# Substitutions at a nanobody interface with a bacterial acylphosphatase

A tryptophan held out on a loop was the most distinctive feature of this site, a broad aromatic surface beside a strand rich in lysine. The target was an acylphosphatase from Oscillospiraceae; enzymes of this family hydrolyze acyl phosphates. The binder was a nanobody of 121 residues. Every structure and every outcome described here was computed; no binding was measured.

Target sequence: MPAASFLKDVYKIMRYRVKVTGMVQGVGFRYYVSQSAANLGLTGWVKNQWDASVSLEVQGSACKLEQFLKEVQYGNAFAQVDALDCKKIAEQPGESRFEIIR

Starting nanobody sequence: EVQLVESGGGTVQPGGSLRLSCEVSGTDISDYVVGWDRQAPGKQRELVATITNRDRPGYADSVKGRFAISRDKDKNTVYLEMNNLKPEDTAVYYCDVWRLGKITISDEDSWGQGTQVTVSS

In silico complex, binder last:
């Protein structure tokens, strides 16, 4: 059934690990990322790393993830994203929220 | 396609040592920052060590002084020397490579499977 295949594609859950480098700490970037994820219904987490990067994992539908990655790439008014590395990883069942990890 | 194969894990007693290796194929690691992450069951994935494309190493506070990252560009291989291992070092260890100054998005599942390190008394 074409409708069943379409519904499977629309609801396919994917998970990405994303490393963001640039001027991305101390500029409200984790909050921006968390708001973007929440607005798109995505789950996961975002964390500042000791190497000055921002790491995150994000999970949800493919189309919402595509929109989210564009928003991360553009950043907020104060961040400057120099590199974004996004790799597919195994999904985490039962994840219900997007969290900022300190 | 970039592929990563981690090896060198095992079970050791507290105070023991292990050397992890990450063989990289499909690209030249000379242009990359390389890192080692670890993840214990029920815990968040943690960045443990990095080495820049100019061979400047960095470490998480929890492993500083005990772990040493290096690479062999001729063998396209990254190493993590782990000394004075403690039970809290028990985890699956993953290597990762990323290129500074480039935006990369991959939909392919090309990870290594990681290598288990178990430190038990």
């Amino acid at each position: 059934m074409p409708a069943a295949s379409f519904l499977k594609d629309v609801y396919k859950i994917m998970r990405y690990r994303v490393k963001v480098t640039g001027m991305v700490q101390g500029v409200g970037f984790r909050y921006y990322v968390s708001q973007s994820a929440a607005n798109l219904g995505l789950t996961g987490w975002v964390k500042n790393q000791w190497d000055a990067s921002v790491s995150l994992e994000v999970q949800g539908s493919a189309c919402k993830l595509e929109q989210f990655l564009k928003e991360v790439q553009y950043g907020n008014a104060f961040a400057q994203v120099d590199a974004l590395d996004c790799k597919k990883i195994a999904e985490q069942p039962g994840e219900s929220r997007f969290e900022i990890i300190r | 396609e970039v592929q990563l194969v981690e090896s060198g894990g095992g079970t050791v007693q507290p105070g023991g040592s292990l050397r992890l290796s990450c063989e990289v194929s499909g690209t030249d690691i000379s242009d990359y920052v390389v890192g080692w992450d670890r993840q214990a069951p029920g815990k968040q994935r943690e960045l443990v060590a990095t080495i820049t494309n100019r061979d400047r190493p960095g470490y998480a506070d929890s492993v500083k002084g005990r772990f040493a990252i290096s690479r062999d560009k001729d063998k396209n291989t990254v190493y993590l020397e782990m000394n004075n291992l403690k039970p809290e070092d028990t985890a699956v260890y993953y290597c990762d490579v990323w290129r500074l100054g480039k935006i990369t998005i991959s939909d392919e599942d090309s990870w290594g499977q990681g290598t288990q390190v178990t430190v038990s008394s």

Residues were numbered sequentially along each chain, not by an antibody scheme. The loop tryptophan was the target's Trp50, which met the binder's Leu47, Thr50 and Ala60. The binder's long CDR3 ran beside the target strand from Val81 to Lys88, pairing with it through backbone hydrogen bonds. At each step, substitutions were made in the best design so far, the incumbent, and the result was compared with it.

## Around the target's Ala83 and Cys86

The first step combined Leu100Pro/Ser106Tyr in CDR3. Leu100 only grazed the target's Thr21, while Ser106 shared backbone hydrogen bonds with Cys86 of the target. The variant scored level with the starting design, which remained the incumbent. Pro100 lightly touched the target's Ala83, and Tyr106 kept its backbone pairing, extending it to Lys88. The new aromatic ring gained no packing of its own, which may be why little changed.

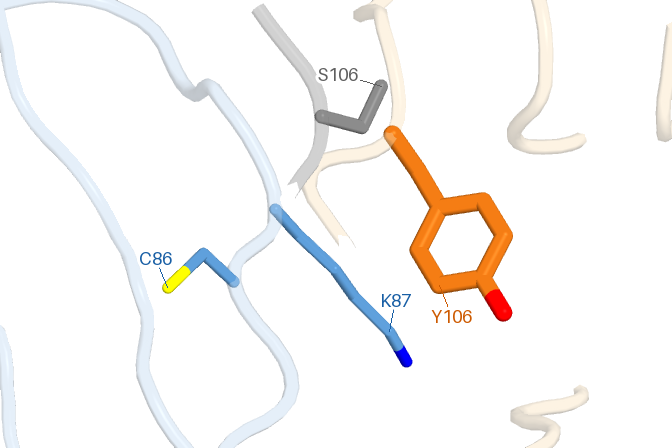
Close-up of Ser106Tyr near the target's Cys86 and Lys87, with the old side chain in gray, the new one in orange and the target's residues in blue. In every panel, a dashed line is a polar contact in that particular model; the text counts only contacts that most of the models share.

Leu100Pro returned in the second step, now paired with Ile103Phe. Ile103 packed against the target's Gln73, Ala83 and Leu84. The pair was predicted to stabilize the complex and became the new incumbent. Phe103 kept all three contacts and added Val81 and Asp82. Its larger aromatic surface probably helped, although Pro100 came with it and was never tested alone.

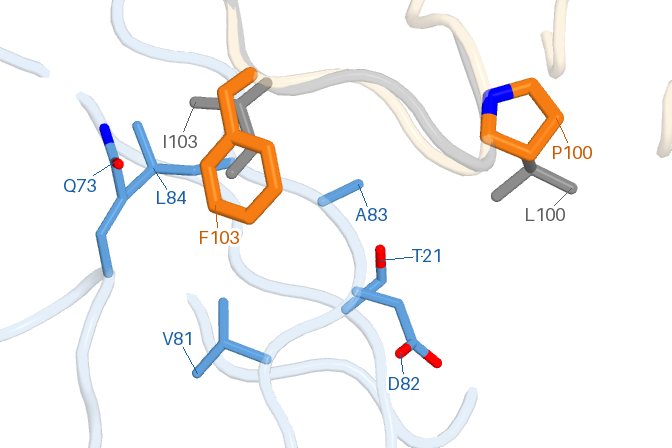
Close-up of Ile103Phe and Leu100Pro, with the target's Thr21, Gln73, Val81, Asp82, Ala83 and Leu84.

## From the target's Trp50 to its Lys87

The next step joined Tyr59Ile in CDR2 to Trp98Lys in CDR3. Tyr59 lay at the margin of the target's Trp50, and Trp98 packed between the target's Lys19 and Asp85. The double variant was predicted to destabilize the complex severely, and the incumbent stood. The model no longer placed the binder with any assurance, so no new contacts could be read. Exchanging an aromatic ring for a positive charge near Lys19 was a likely problem.

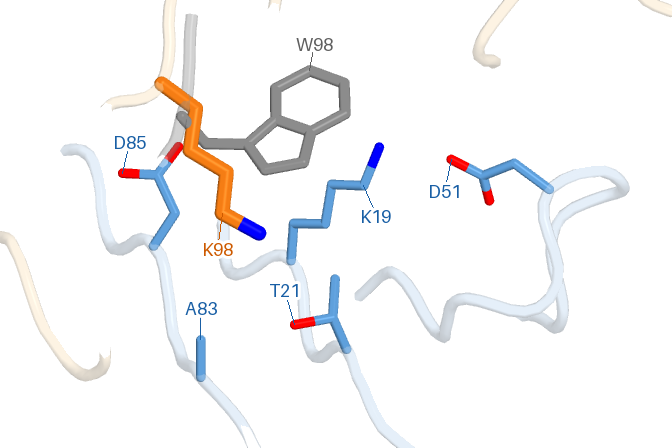
Close-up of Trp98Lys, with the target's Lys19, Thr21, Asp51, Ala83 and Asp85.

Gly101Arg/Phe103His followed. Gly101 made slight contact with the target's Asp82 and Ala83, and Phe103 covered the patch from Gln73 to Leu84. The variant scored far below the incumbent and was dropped. Arg101 packed on the target's Leu84, but His103 held only Gln73, and the whole binder shifted. Asp37 of the binder formed a salt bridge with the target's Arg17, and Ile105 moved onto Tyr16 and Ala62, while Thr50 left Trp50 and Thr104 lost its backbone pairing. The smaller, more polar histidine probably filled the patch less well.

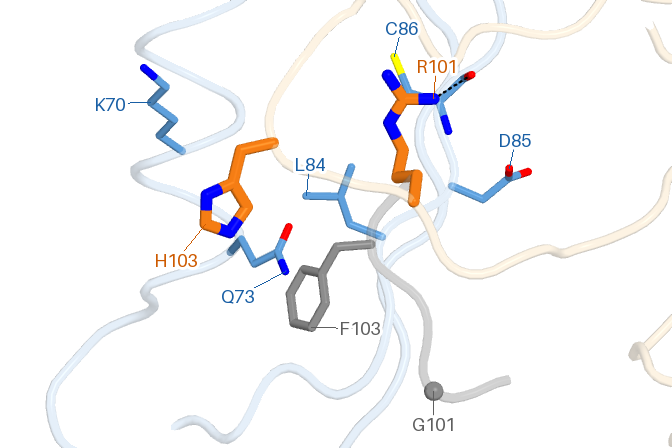
Close-up of Phe103His and Gly101Arg, the old binder laid onto the new pose, with the target's Lys70, Gln73, Leu84, Asp85 and Cys86.

Two glycines were replaced in Gly58Leu/Gly101Asn. Gly58, in CDR2, brushed the target's Trp50; Gly101 still sat lightly by Asp82 and Ala83. No meaningful change was predicted, and the incumbent was retained. Leu58 packed on Trp50, but Asn101 touched only Ala83, Phe103 lost Val81, and Thr104 lost its backbone bond to Cys86. The gain and the losses may have roughly cancelled.

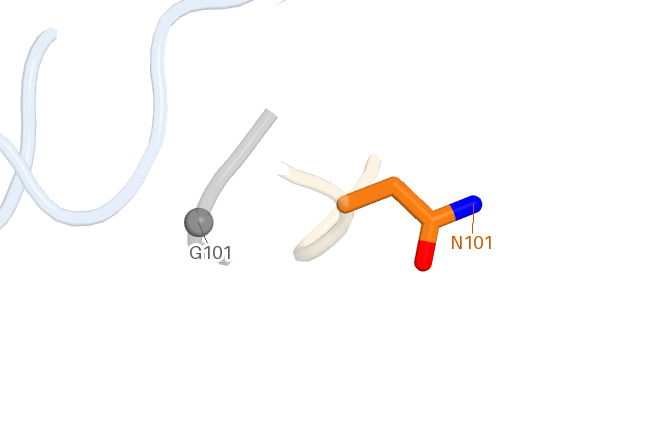
Close-up of Gly101Asn, the old binder laid onto the new pose, with no target residue close enough to be drawn.

Gly58Val was then tried with Asp96Asn. Gly58 was again at the edge of the target's Trp50, and Asp96 both packed on the target's Lys87 and formed a salt bridge with it. This pair scored far below the incumbent, which was kept. No trustworthy placement of the binder emerged. Asparagine carries no charge and could not have replaced the salt bridge, a plausible cause, though Val58 was not tested separately.

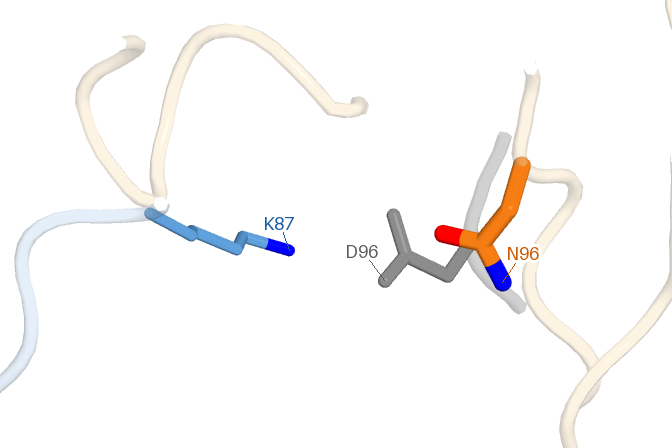
Close-up of Asp96Asn beside the target's Lys87.

## Along the target strand from Asp85 to Lys88

Arg99His/Ser106Tyr brought the tyrosine back, now beside Phe103. Arg99 barely reached the target's Ala83, and Ser106 contributed backbone bonds to Cys86 and Lys88. The variant scored above the incumbent and replaced it. His99 lightly touched Ala83 and Asp85. Tyr106 kept the backbone bonds and this time packed on the target's Asp85 and Lys87, even as the binder's Trp111 lost a hydrogen bond to the backbone of Lys88. The added aromatic packing may explain the gain, but His99 could have shared in it.

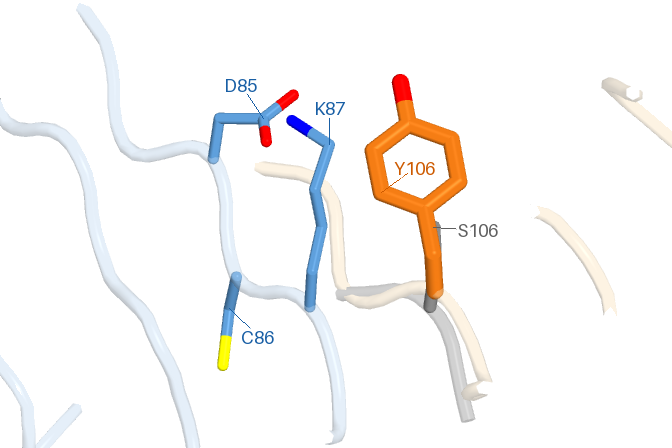
Close-up of Ser106Tyr, with the target's Asp85, Cys86 and Lys87.

The following step was Tyr106Asp/Glu108Gly. Tyr106 held the contacts just described, and Glu108 skirted the target's Lys88. The change was predicted to destabilize the complex, so it was not carried forward. Asp106 kept only the backbone bonds, and Gly108 had no lasting contact. Asp107 gained a hydrogen bond to the target's Tyr16, and Trp111 recovered its bond to the Lys88 backbone and packed on Ile89, but Asp96 no longer packed on Lys87. Loss of the tyrosine's packing was the likeliest cost.

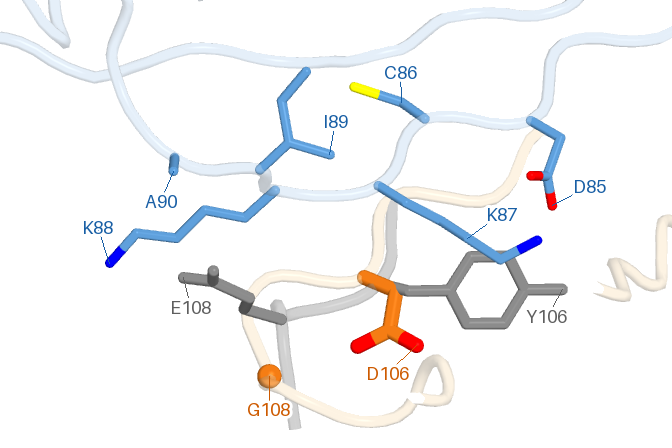
Close-up of Tyr106Asp and Glu108Gly, with the target's Asp85, Cys86, Lys87, Lys88, Ile89 and Ala90.

Gly101Leu/Thr104Ala came next. Gly101 grazed the target's Asp82 and Ala83, and Thr104 paired through its backbone with Leu84 and Cys86. The result was level with the incumbent, which stayed in place. Leu101 made the same light contacts, and Ala104 kept both backbone bonds. Because backbone pairing does not need the threonine side chain, its removal may have mattered little.

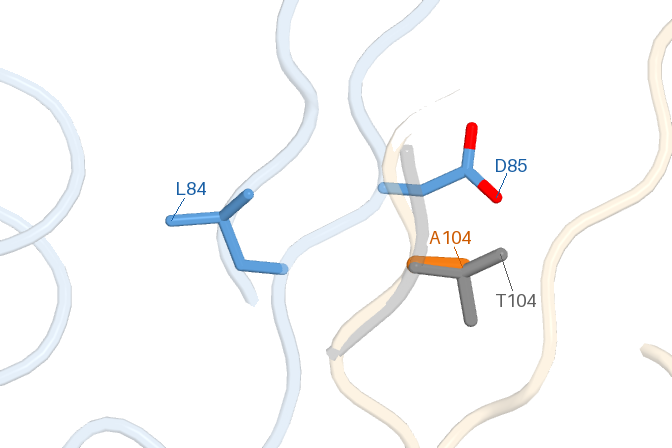
Close-up of Thr104Ala, with the target's Leu84 and Asp85.

## The target's Cys86 and the Trp50 loop

In Thr50Ile/Ile105Met, one substitution faced each end of the interface: Thr50 packed on the target's Trp50, and Ile105 on its Cys86. The variant scored below the incumbent and was set aside. Ile50 still packed on Trp50, while Met105 reached Tyr16 and Leu69 as well as Cys86. Val97 lost its backbone hydrogen bond to the target's Lys87. The wider contacts of Met105 did not account for the poorer result.

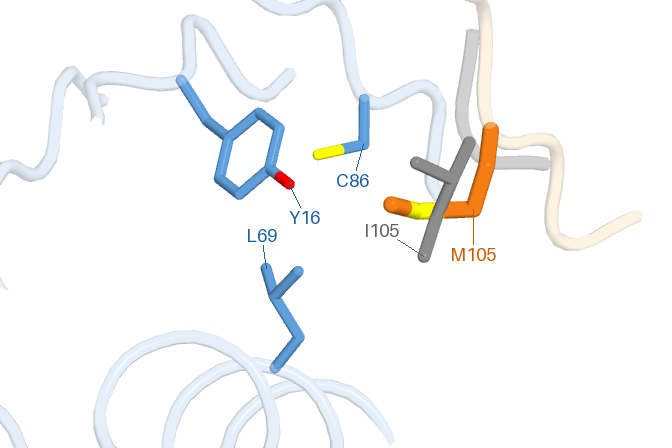
Close-up of Ile105Met, with the target's Tyr16, Leu69 and Cys86.

Gly58Gln/Tyr106Arg placed longer polar side chains at two positions. Gly58 lay near the target's Trp50, and Tyr106 packed on Asp85 and Lys87. The complex was predicted to be less stable, and the incumbent was unchanged. Gln58 packed on Trp50 as Thr50 lost it. Arg106 formed a salt bridge with the target's Asp85 but also brought its positive charge close to Lys87. Trp111 regained its contacts with Lys88 and Ile89, whereas Asp96 lost packing on Lys87 and Val97 its backbone bond there. Repulsion from Lys87 may have offset the new salt bridge.

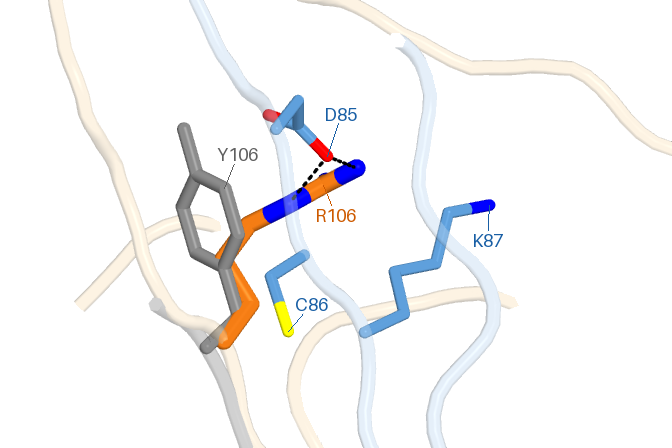
Close-up of Tyr106Arg, with the target's Asp85, Cys86 and Lys87.

Both CDR2 neighbors changed in Gly58Leu/Tyr59Trp; each had only slight contact with the target's Trp50. The pair scored below the incumbent, which was retained. Leu58 packed on Trp50, Trp59 still barely met it, and Thr50 lost its packing there. Leucine may simply have displaced one contact with another, but this does not fully explain the drop.

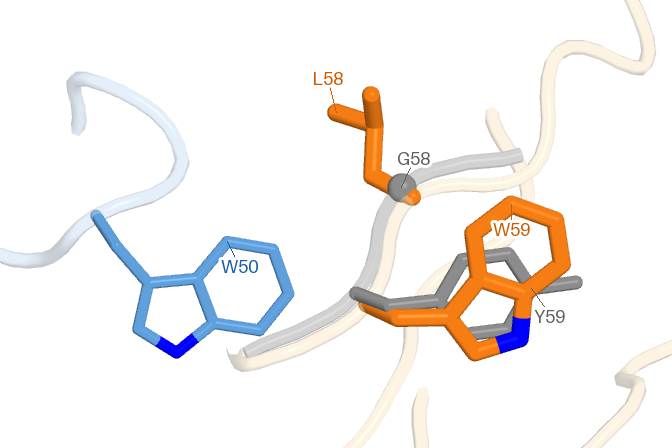
Close-up of Gly58Leu and Tyr59Trp beside the target's Trp50.

## The target's Lys87 and the flanks of CDR3

Thr104Ile/Ser110Ile introduced two greasy side chains. Thr104 was engaged through its backbone with the target's Leu84 and Cys86; Ser110 had no steady contact. The variant was predicted to stabilize the complex and became the incumbent. Ile104 preserved the pairing, and Ile110 packed on the target's Lys87. Trp111 now packed on Arg17 and Ile89 and bonded to the Lys88 backbone, while Asp96 lost its packing on Lys87 but kept the salt bridge. Extra nonpolar surface near Lys87 may have helped; the share of each isoleucine was unresolved.

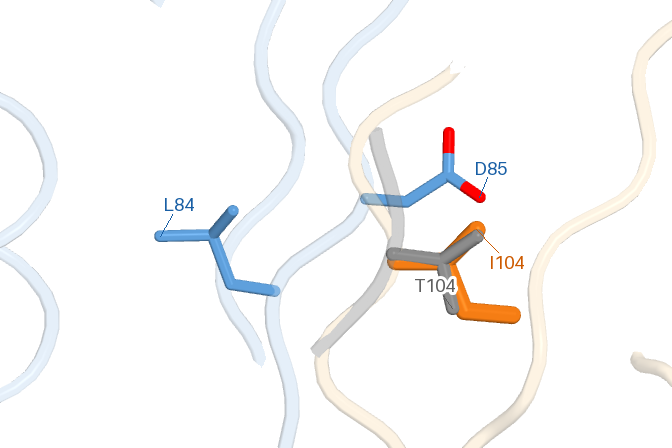
Close-up of Thr104Ile, with the target's Leu84 and Asp85.

Val97Tyr/Trp98Arg altered adjoining residues. Val97 gave a backbone hydrogen bond to the target's Lys87, and Trp98 packed on Lys19 and Asp85. The variant scored far below the incumbent and was rejected. Once more, the model gave no dependable position for the binder. As with lysine earlier, a positive charge replaced the aromatic ring near Lys19, a probable but not isolated cause.

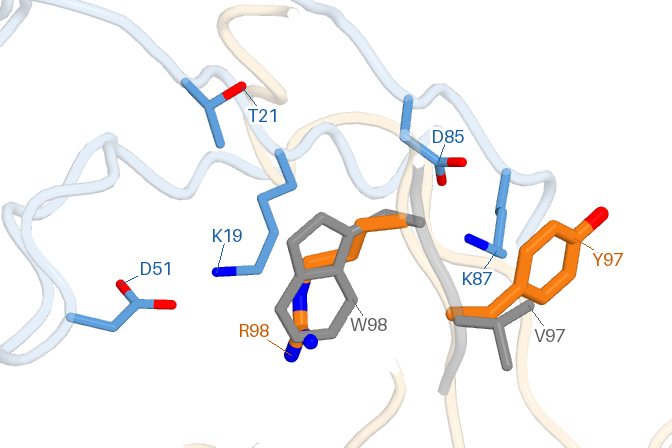
Close-up of Trp98Arg and Val97Tyr, the variant laid onto the earlier design's pose, with the target's Lys19, Thr21, Asp51, Asp85 and Lys87.

## The target patch from Gln73 to Leu84

Phe103Ile/Tyr106Ser restored two starting residues within the improved background. Phe103 spanned the target's Gln73 and Val81 to Leu84, and Tyr106 packed on Lys87 while its backbone paired with Cys86. The reversal was predicted to destabilize the complex, leaving the incumbent in place. Ile103 lost Val81 and Asp82; Ser106 kept backbone bonds to Cys86 and Lys88 but not the packing. Asp107 gained a hydrogen bond to Tyr16. The smaller side chains probably covered too little of the target.

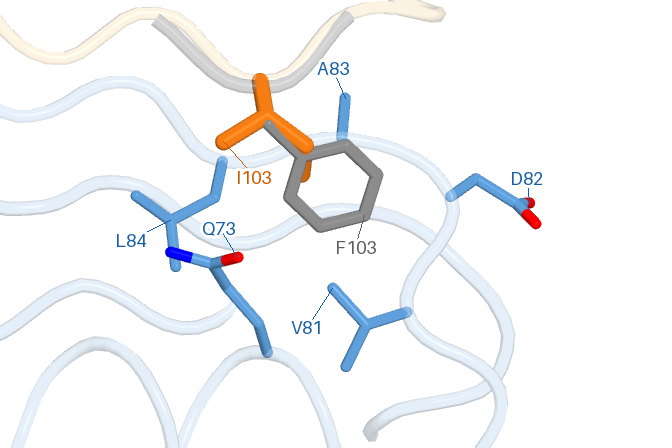
Close-up of Phe103Ile, with the target's Gln73, Val81, Asp82, Ala83 and Leu84.

Gly101Val/Phe103Arg returned to the same patch, where Gly101 touched Asp82 and Ala83 lightly and Phe103 packed broadly. The score fell far below that of the incumbent, which was kept. Val101 made the same faint contacts. Arg103 formed a hydrogen bond to the target's Gln73 and packed on it and Leu84, but the rest of the patch was lost. A charged side chain was probably a poor substitute for phenylalanine beside these largely nonpolar residues.

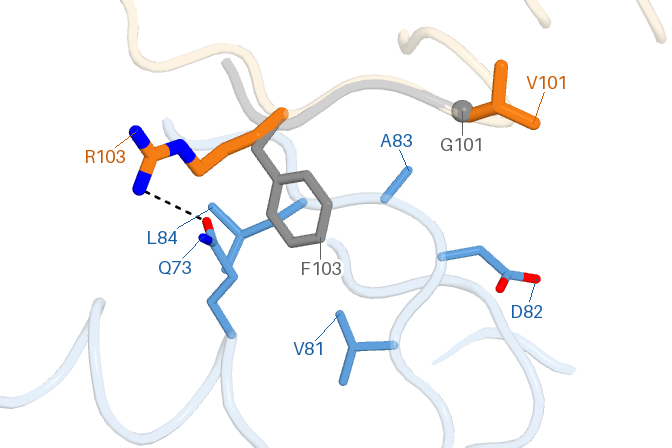
Close-up of Phe103Arg and Gly101Val, with the target's Gln73, Val81, Asp82, Ala83 and Leu84.

Lys102Gly/Ile105Gln changed two more CDR3 residues. Lys102 paired through its backbone with the target's Leu84, and Ile105 packed on Leu69 and Cys86. The pair was predicted to destabilize the complex strongly and was not adopted. Gly102 kept the Leu84 pairing and added Asp82. Gln105 formed a hydrogen bond to Tyr16 and stayed on Cys86, but lost Leu69. Placing a polar side chain where isoleucine had packed was a likely penalty, although Gly102 may have contributed.

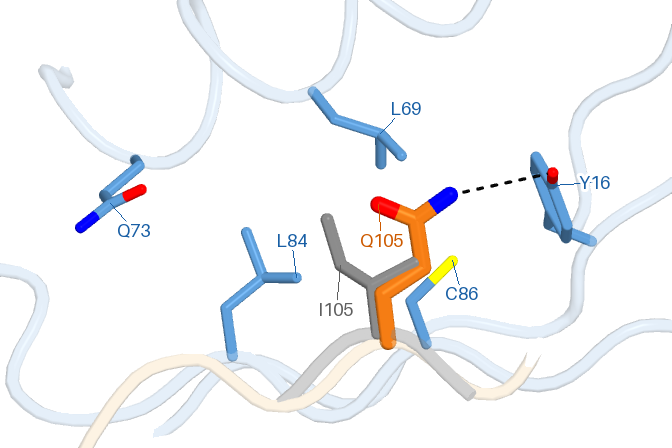
Close-up of Ile105Gln, with the target's Tyr16, Leu69, Gln73, Leu84 and Cys86.

## The best design

The incumbent after Thr104Ile/Ser110Ile was the best design overall. It carried Arg99His, Leu100Pro, Ile103Phe, Thr104Ile, Ser106Tyr and Ser110Ile, and scored far above the starting design, with a confidently predicted interface.

Final nanobody sequence: EVQLVESGGGTVQPGGSLRLSCEVSGTDISDYVVGWDRQAPGKQRELVATITNRDRPGYADSVKGRFAISRDKDKNTVYLEMNNLKPEDTAVYYCDVWHPGKFIIYDEDIWGQGTQVTVSS

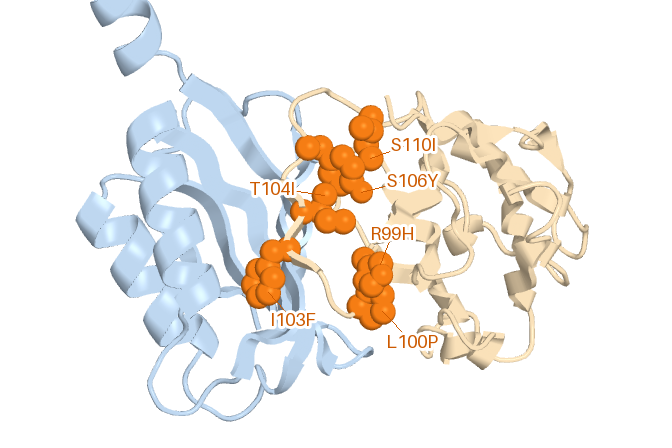
The whole final complex, with the target in pale blue, the binder in pale orange and the side chains that differ from the start as orange spheres.

## What this target wants from a binder

The predictions favored a CDR3 that paired with the target strand through its backbone and covered its neighbors with aromatic and nonpolar side chains. At position 103, phenylalanine suited the patch from Gln73 to Leu84; isoleucine, histidine and arginine all appeared in poorer variants. Position 105 favored isoleucine over methionine or glutamine. At 106, tyrosine was helpful when it packed on Lys87, whereas aspartate, arginine and serine accompanied losses.

Near Lys19 and Asp85, the predictions favored keeping Trp98 and avoiding lysine or arginine. They also favored a negative charge at Asp96, opposite Lys87. Position 104 tolerated alanine and accepted isoleucine, consistent with a role carried mainly by its backbone, and isoleucine at 110 offered further packing on Lys87.

Around Trp50, filling Gly58 with leucine, valine or glutamine brought no gain, even when packing increased, and Tyr59 was best left alone. Gly101 offered no demonstrated improvement either. Since substitutions were always made in pairs, these preferences remain provisional, especially for His99, Pro100 and the separate contributions of the two isoleucines.